User: The target is a sulfurtransferase from Pseudomonadota: MSEKKLMDFVAEARKNVKEIAPADLAEKMENGEDWLVVDVREPYEFEKMHAPNSILVPRGLLEGAADPNTPHRIDALVNAREKPVAVMCATGGRAAMSVQRLQDMGFTNVVNIAGGIKSWEGEDLPVESGAYTGPLP

The starting minibinder is: MMTRFDRFLLSFLERLLRAARRGRVPRRAGERLFESVRDLIRERYPRRDRRFQLFARELRRFRRAIRRQ

Advisor: All structures and binding effects here are predictions, so experiments might show otherwise.

User: The first trial changes binder alanine 29 to glutamate. What happens?

Advisor: Ala29, in helix 2, has no steady contact with the target. The variant ranks level with the starting design, which stays as the reference. Glu29 finds no partner either, although binder Arg48 gains a hydrogen bond to the backbone of target Lys48.

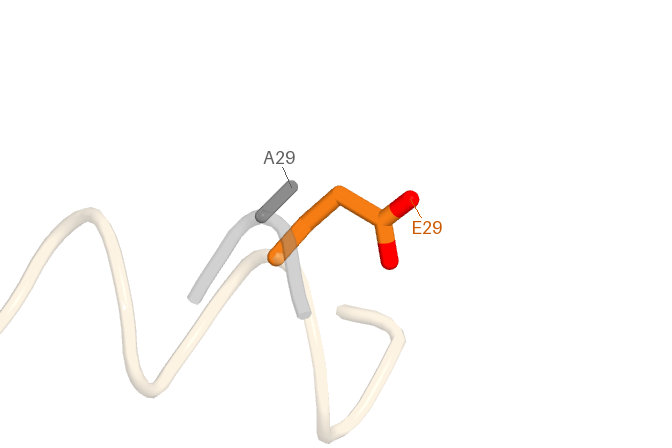
Alanine 29 to glutamate, with the old side chain gray and the new one orange; target residues, blue in close-ups, are too distant to appear. Dashes in these pictures mark polar contacts in a single prediction; the text goes by what most predictions agree on, which may be fewer bonds.

User: What about arginine 61 to histidine?

Advisor: Binder Arg61 sits in helix 3 without a lasting target contact. Predicted binding is essentially unchanged, so the reference stands. His61 hydrogen-bonds to target Glu30, which apparently adds little.

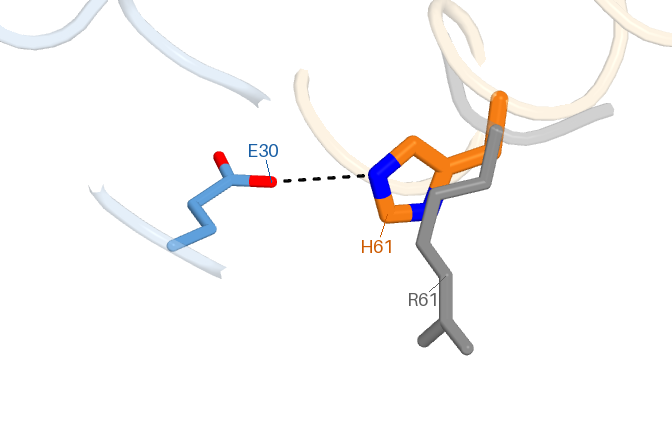
Arginine 61 to histidine, beside target Glu30.

User: And valine 37 to isoleucine?

Advisor: Val37, in the binder's helix 2, does not engage the target. The ranking holds steady, and valine stays. Ile37 is also out of contact, probably making its extra carbon unimportant to the interface.

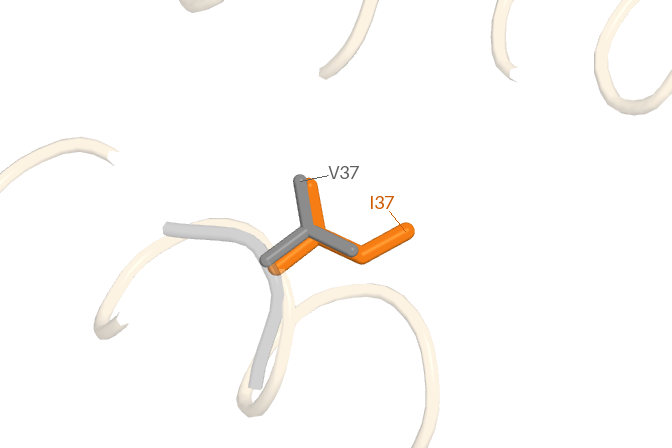
Valine 37 to isoleucine, with no target residue near enough to draw.

User: What does arginine 47 to serine do?

Advisor: From a binder loop, Arg47 hydrogen-bonds to the backbone of target Glu121 and Leu125, lies against Glu121, Asp124 and Val127, and forms a salt bridge with Asp124. The mutation is predicted to weaken binding and is dropped. Ser47 keeps no steady contact, likely because it is too short and lacks the positive charge.

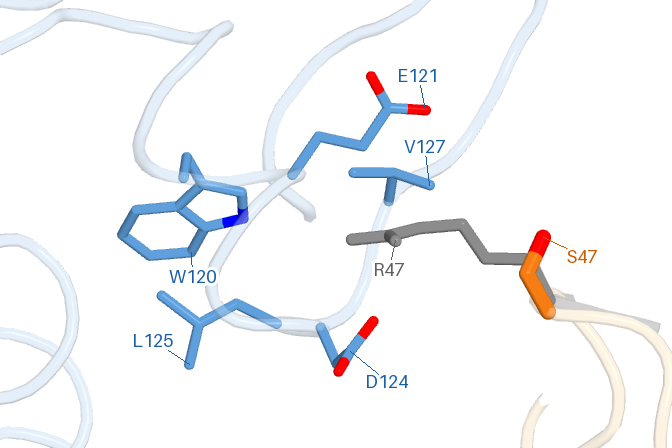
Arginine 47 to serine, with target Trp120, Glu121, Asp124, Leu125 and Val127.

User: Suppose arginine 38 to asparagine comes with arginine 60 to asparagine?

Advisor: Binder Arg38, in helix 2, only grazes target Asp124. Binder Arg60, in helix 3, forms a salt bridge with target Glu30, hydrogen-bonds to the Asp124 backbone and rests on Leu125. The pair ranks far lower and is discarded. No reliable binding arrangement emerges. Losing Arg60's contacts is a plausible cause, but this trial cannot separate the mutations.

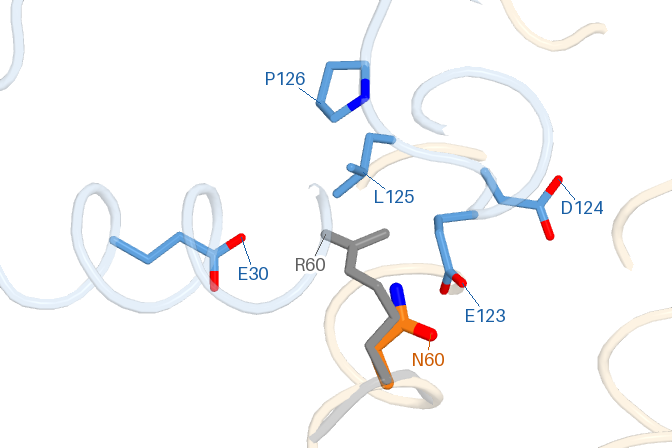
Arginine 60 to asparagine, overlaid on the reference pose, with target Glu30, Glu123, Asp124, Leu125 and Pro126.

User: How does arginine 38 to glutamine fare alone?

Advisor: This replaces the binder's light touch on target Asp124. It ranks about the same, leaving the reference in place. Gln38 hydrogen-bonds to Asp124, suggesting that a neutral polar side chain can serve here.

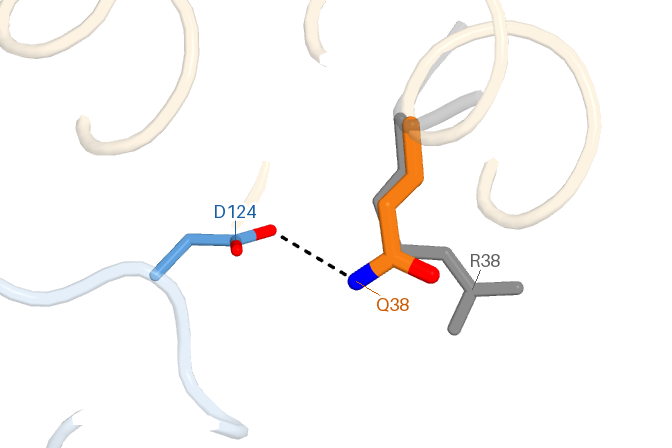
Arginine 38 to glutamine, beside target Asp124.

User: What about arginine 47 to phenylalanine?

Advisor: Binder Arg47 holds the target stretch from Glu121 to Val127. Predicted binding weakens sharply, so arginine stays. The variant cannot be placed with confidence. A rigid ring offers neither charge nor side-chain hydrogen bonds, which probably suits this acidic patch poorly.

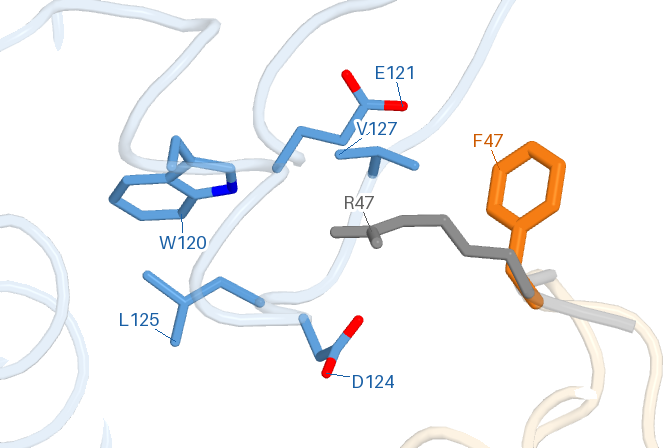
Arginine 47 to phenylalanine, with target Trp120, Glu121, Asp124, Leu125 and Val127.

User: And arginine 42 to tryptophan?

Advisor: Arg42, in the binder's helix 2, hydrogen-bonds to the backbone of target Gly122 and pairs with the charge of Asp124. This variant ranks far below the reference and is set aside. Its position on the target is uncertain. Presumably a bulky, neutral ring cannot reproduce arginine's polar contacts.

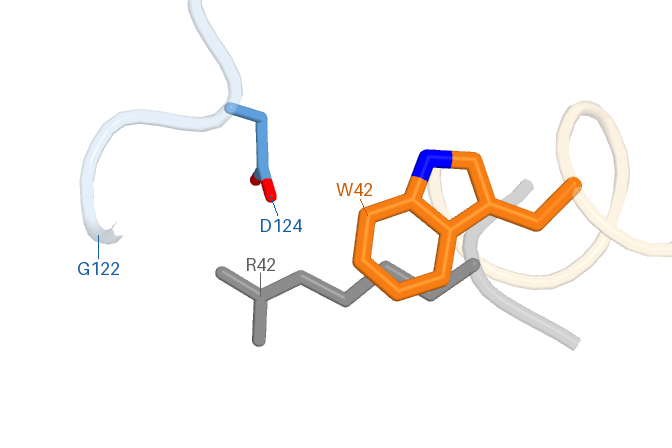
Arginine 42 to tryptophan, near target Gly122 and Asp124.

User: What comes of alanine 20 to glycine with glutamate 31 to alanine?

Advisor: Neither binder residue, Ala20 in helix 1 or Glu31 in helix 2, steadily touches the target. Together the mutations are predicted to strengthen binding, and both enter the new reference. Gly20 and Ala31 make no steady contact either, so direct contacts do not explain the gain. Removing a negative charge might help against an acidic surface, but neither mutation can be credited alone.

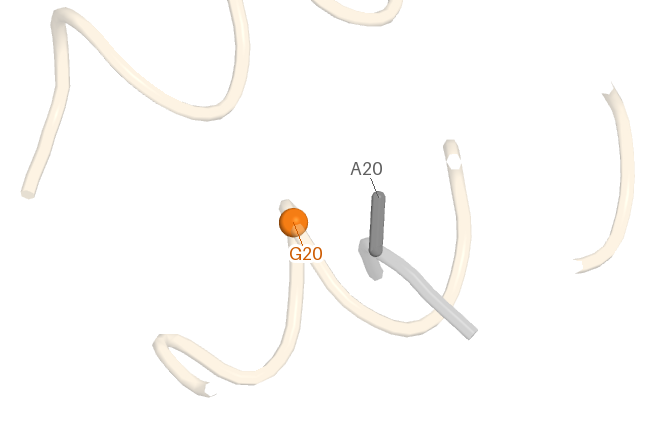
Alanine 20 to glycine, with no target residue close enough to show.

User: On that reference, what does arginine 60 to phenylalanine do?

Advisor: Binder Arg60 now hydrogen-bonds to the backbone of target Glu123 as well as Asp124, while still meeting Glu30 and Leu125. The ranking falls steeply, and the mutation is dropped. No dependable pose is found, which suggests that hydrophobic bulk cannot replace the charge and hydrogen bonds.

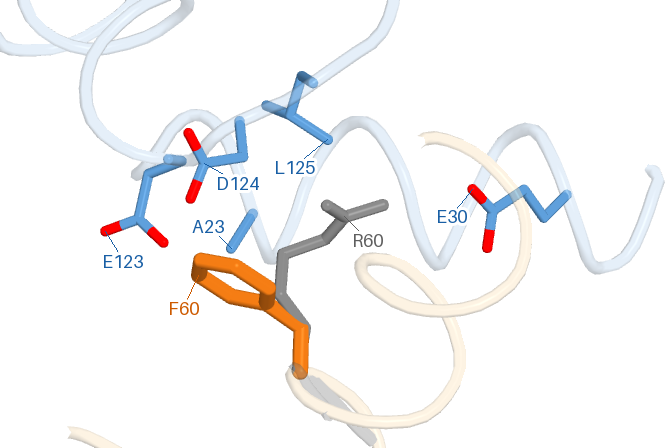
Arginine 60 to phenylalanine, overlaid on the reference pose, with target Ala23, Glu30, Glu123, Asp124 and Leu125.

User: And arginine 57 to valine?

Advisor: Binder Arg57, in helix 3, lies against target Glu30. Valine ranks lower and is not kept. It only brushes Glu30, so the likely cost is lost reach and positive charge near that acid. Valine is also less favorable in helices.

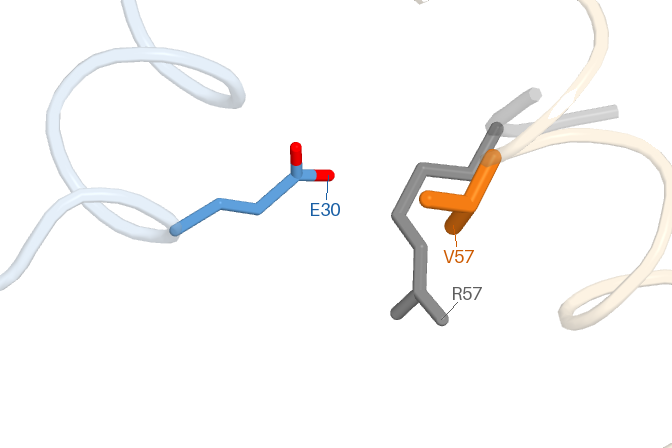
Arginine 57 to valine, beside target Glu30.

User: What if arginine 42 to phenylalanine joins arginine 60 to tryptophan?

Advisor: These binder arginines form salt bridges with target Asp124 and Glu30, respectively, and both bond to the target backbone. The combination is predicted to weaken binding, so the reference holds. The binder adopts a different pose, with Phe42 against target Pro52 and Glu128. Its Trp60 covers target Asp124, Leu125 and Pro126 and hydrogen-bonds to the Leu125 backbone. The new packing seems not to repay the lost polar contacts.

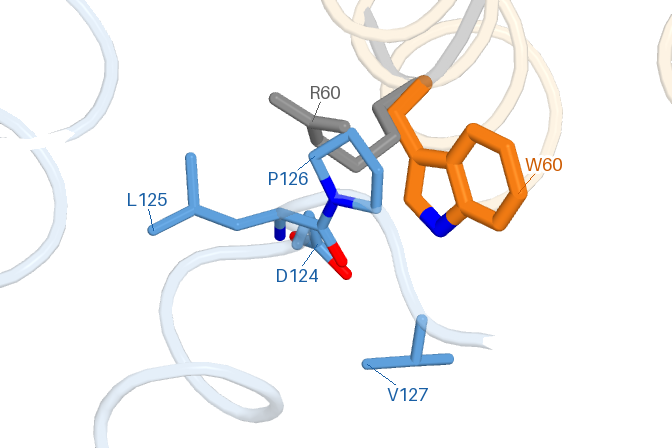
Arginine 60 to tryptophan, with the old binder overlaid on the new pose, near target Asp124, Leu125, Pro126 and Val127.

User: How about arginine 63 to leucine with arginine 64 to tryptophan?

Advisor: In the binder's helix 3, Arg63 forms a salt bridge with target Glu123, while Arg64 forms one with target Asp24 and leans on Glu27. The variant ranks much lower, and both arginines stay. Its placement is unresolved. Losing charge pairing probably matters, though each mutation's share is unknown.

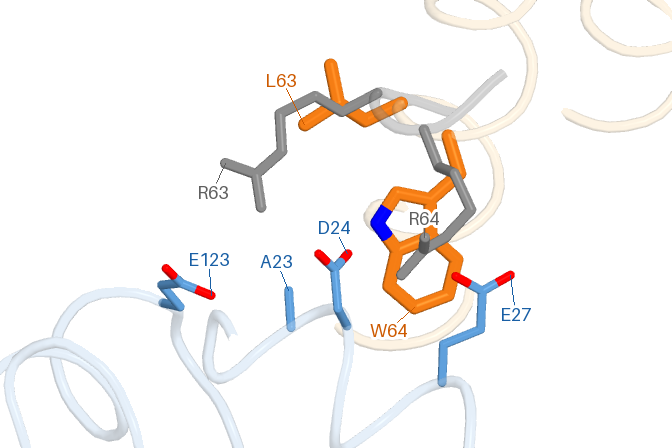
Arginine 63 to leucine and arginine 64 to tryptophan, with target Ala23, Asp24, Glu27 and Glu123.

User: And arginine 47 to leucine with arginine 63 to lysine?

Advisor: Binder Arg47 grips target Asp124 and nearby backbone, and binder Arg63 pairs with target Glu123. Much weaker binding is predicted, so neither mutation carries forward. There is no trustworthy pose to inspect. Since lysine keeps its charge and other Arg47 replacements rank lower, leucine is the likelier cause, though it is not isolated.

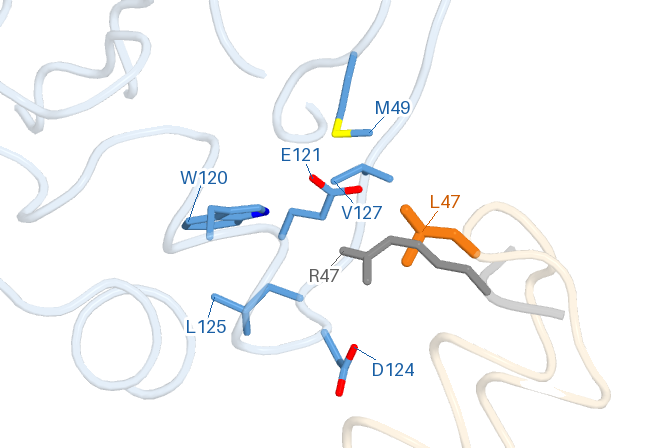
Arginine 47 to leucine, with target Met49, Trp120, Glu121, Asp124, Leu125 and Val127.

User: What does phenylalanine 52 to methionine change?

Advisor: Phe52, in the binder's helix 3, rests against target Asp124. The result is roughly a tie, and the reference is retained. Met52 packs there too. Binder Arg57 gains a salt bridge with target Glu30, while binder Arg60 loses its own, along with its bond to the Asp124 backbone. Binder Arg47 also stops packing against Asp124. These shifts may offset one another.

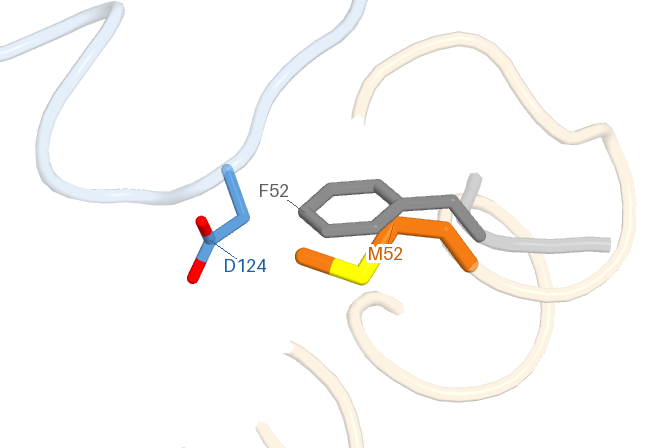
Phenylalanine 52 to methionine, beside target Asp124.

User: And glutamine 53 to asparagine?

Advisor: Binder Gln53, in helix 3, sits against target Pro126. The variant ranks higher and becomes the reference. Asn53 keeps that contact, and binder Arg57 gains a salt bridge with target Glu30. Binder Arg47, however, loses its contacts with target Glu121 and its salt bridge with Asp124. The shorter amide may let the helix settle better, but the contacts do not clearly explain the gain.

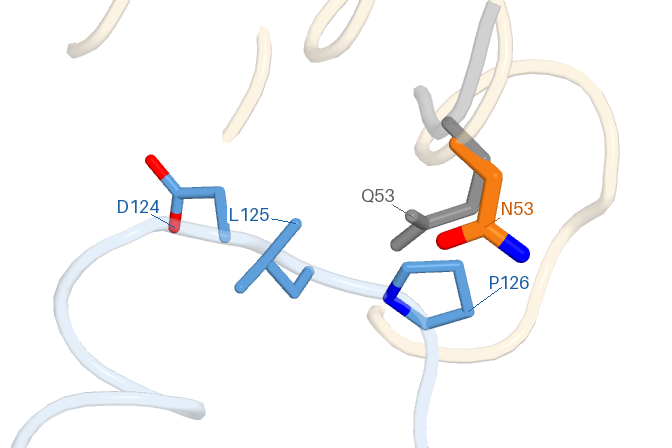
Glutamine 53 to asparagine, with target Asp124, Leu125 and Pro126.

User: What happens with arginine 38 to tyrosine?

Advisor: Binder Arg38 still just skims target Asp124. Tyrosine is predicted to weaken binding greatly and is rejected. No convincing pose remains. Because glutamine is tolerated, the ring's bulk is a likelier problem than the lost charge.

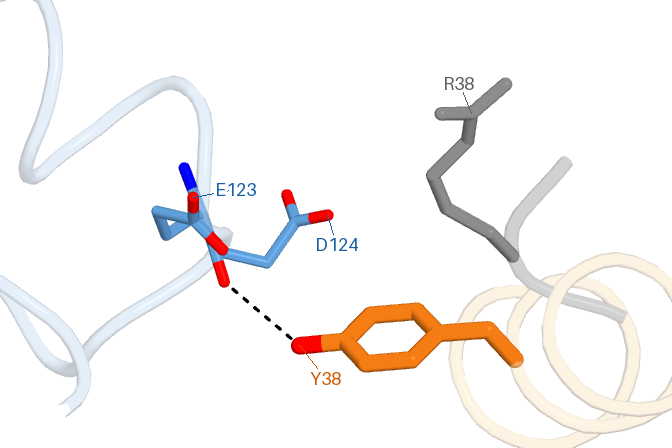
Arginine 38 to tyrosine, near target Glu123 and Asp124.

User: And arginine 38 to tyrosine together with arginine 48 to glutamate?

Advisor: Binder Arg38 lies by target Asp124, while Arg48, in the binder loop, touches target Val127 and hydrogen-bonds to Ser129. The pair ranks far lower, leaving the reference unchanged. The complex is too uncertain to read. Tyrosine alone already causes a large drop, so glutamate's effect is unknown.

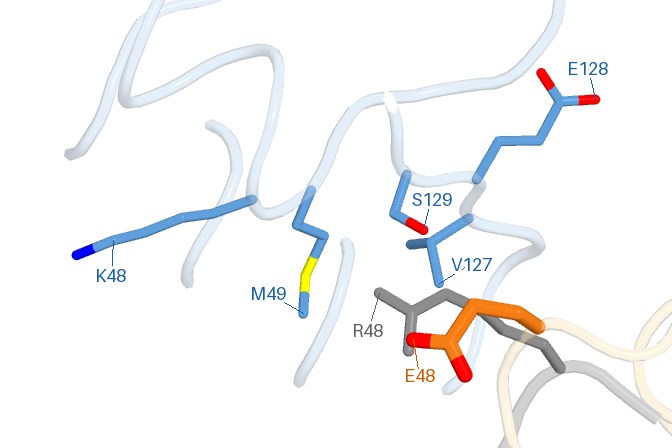
Arginine 48 to glutamate, with target Lys48, Met49, Val127, Glu128 and Ser129.

User: What about arginine 42 to phenylalanine with asparagine 53 to arginine?

Advisor: Binder Arg42 engages target Gly122 and Asp124, and binder Asn53 meets target Pro126. Predicted binding drops heavily, and neither mutation is adopted. The binder has no reliable placement. Losing Arg42 fits the earlier trials, though a long side chain at 53 could also crowd the interface.

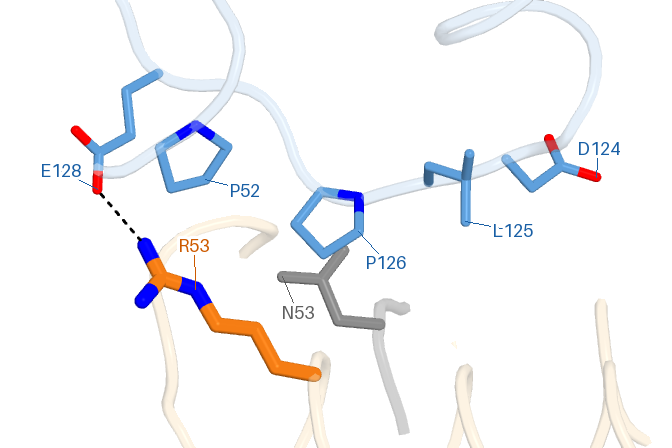
Asparagine 53 to arginine, with target Pro52, Asp124, Leu125, Pro126 and Glu128.

User: Which design ranks highest overall?

Advisor: The one carrying alanine 20 to glycine, glutamate 31 to alanine and glutamine 53 to asparagine. It ranks far above the start, with a confidently predicted interface. Its sequence is: MMTRFDRFLLSFLERLLRAGRRGRVPRRAGARLFESVRDLIRERYPRRDRRFNLFARELRRFRRAIRRQ

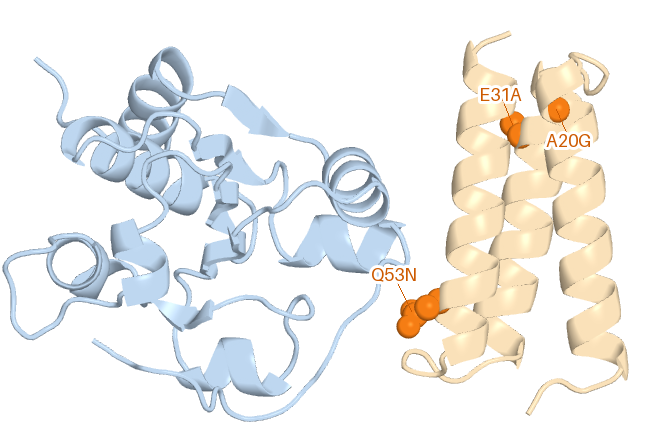
The final complex, with the target pale blue, the binder pale orange and side chains that differ from the start as orange spheres.

User: What does this target want from a binder?

Advisor: The predictions favor long, positive side chains that pair with the target's acids and bond to its backbone. Binder Arg42 serves target Gly122 and Asp124, binder Arg47 meets target Asp124, Leu125 and Val127, and binder Arg60 links target Glu30 to the backbone of Glu123 and Asp124. Binder Arg57, Arg63 and Arg64 add salt bridges to target Glu30, Glu123 and Glu27, respectively, and binder Arg48 reaches target Val127 and Ser129, though no trial isolates positions 48, 63 or 64.

Elsewhere on the binder, the predictions favor asparagine at 53 against target Pro126, and accept phenylalanine or methionine at 52 and arginine or glutamine at 38. Gly20 and Ala31 are favored as a pair despite making no steady target contact. What the predictions disfavor is shortening Arg47 or Arg57, making 63 and 64 both hydrophobic, or placing aromatic rings at 38, 42, 47 or 60.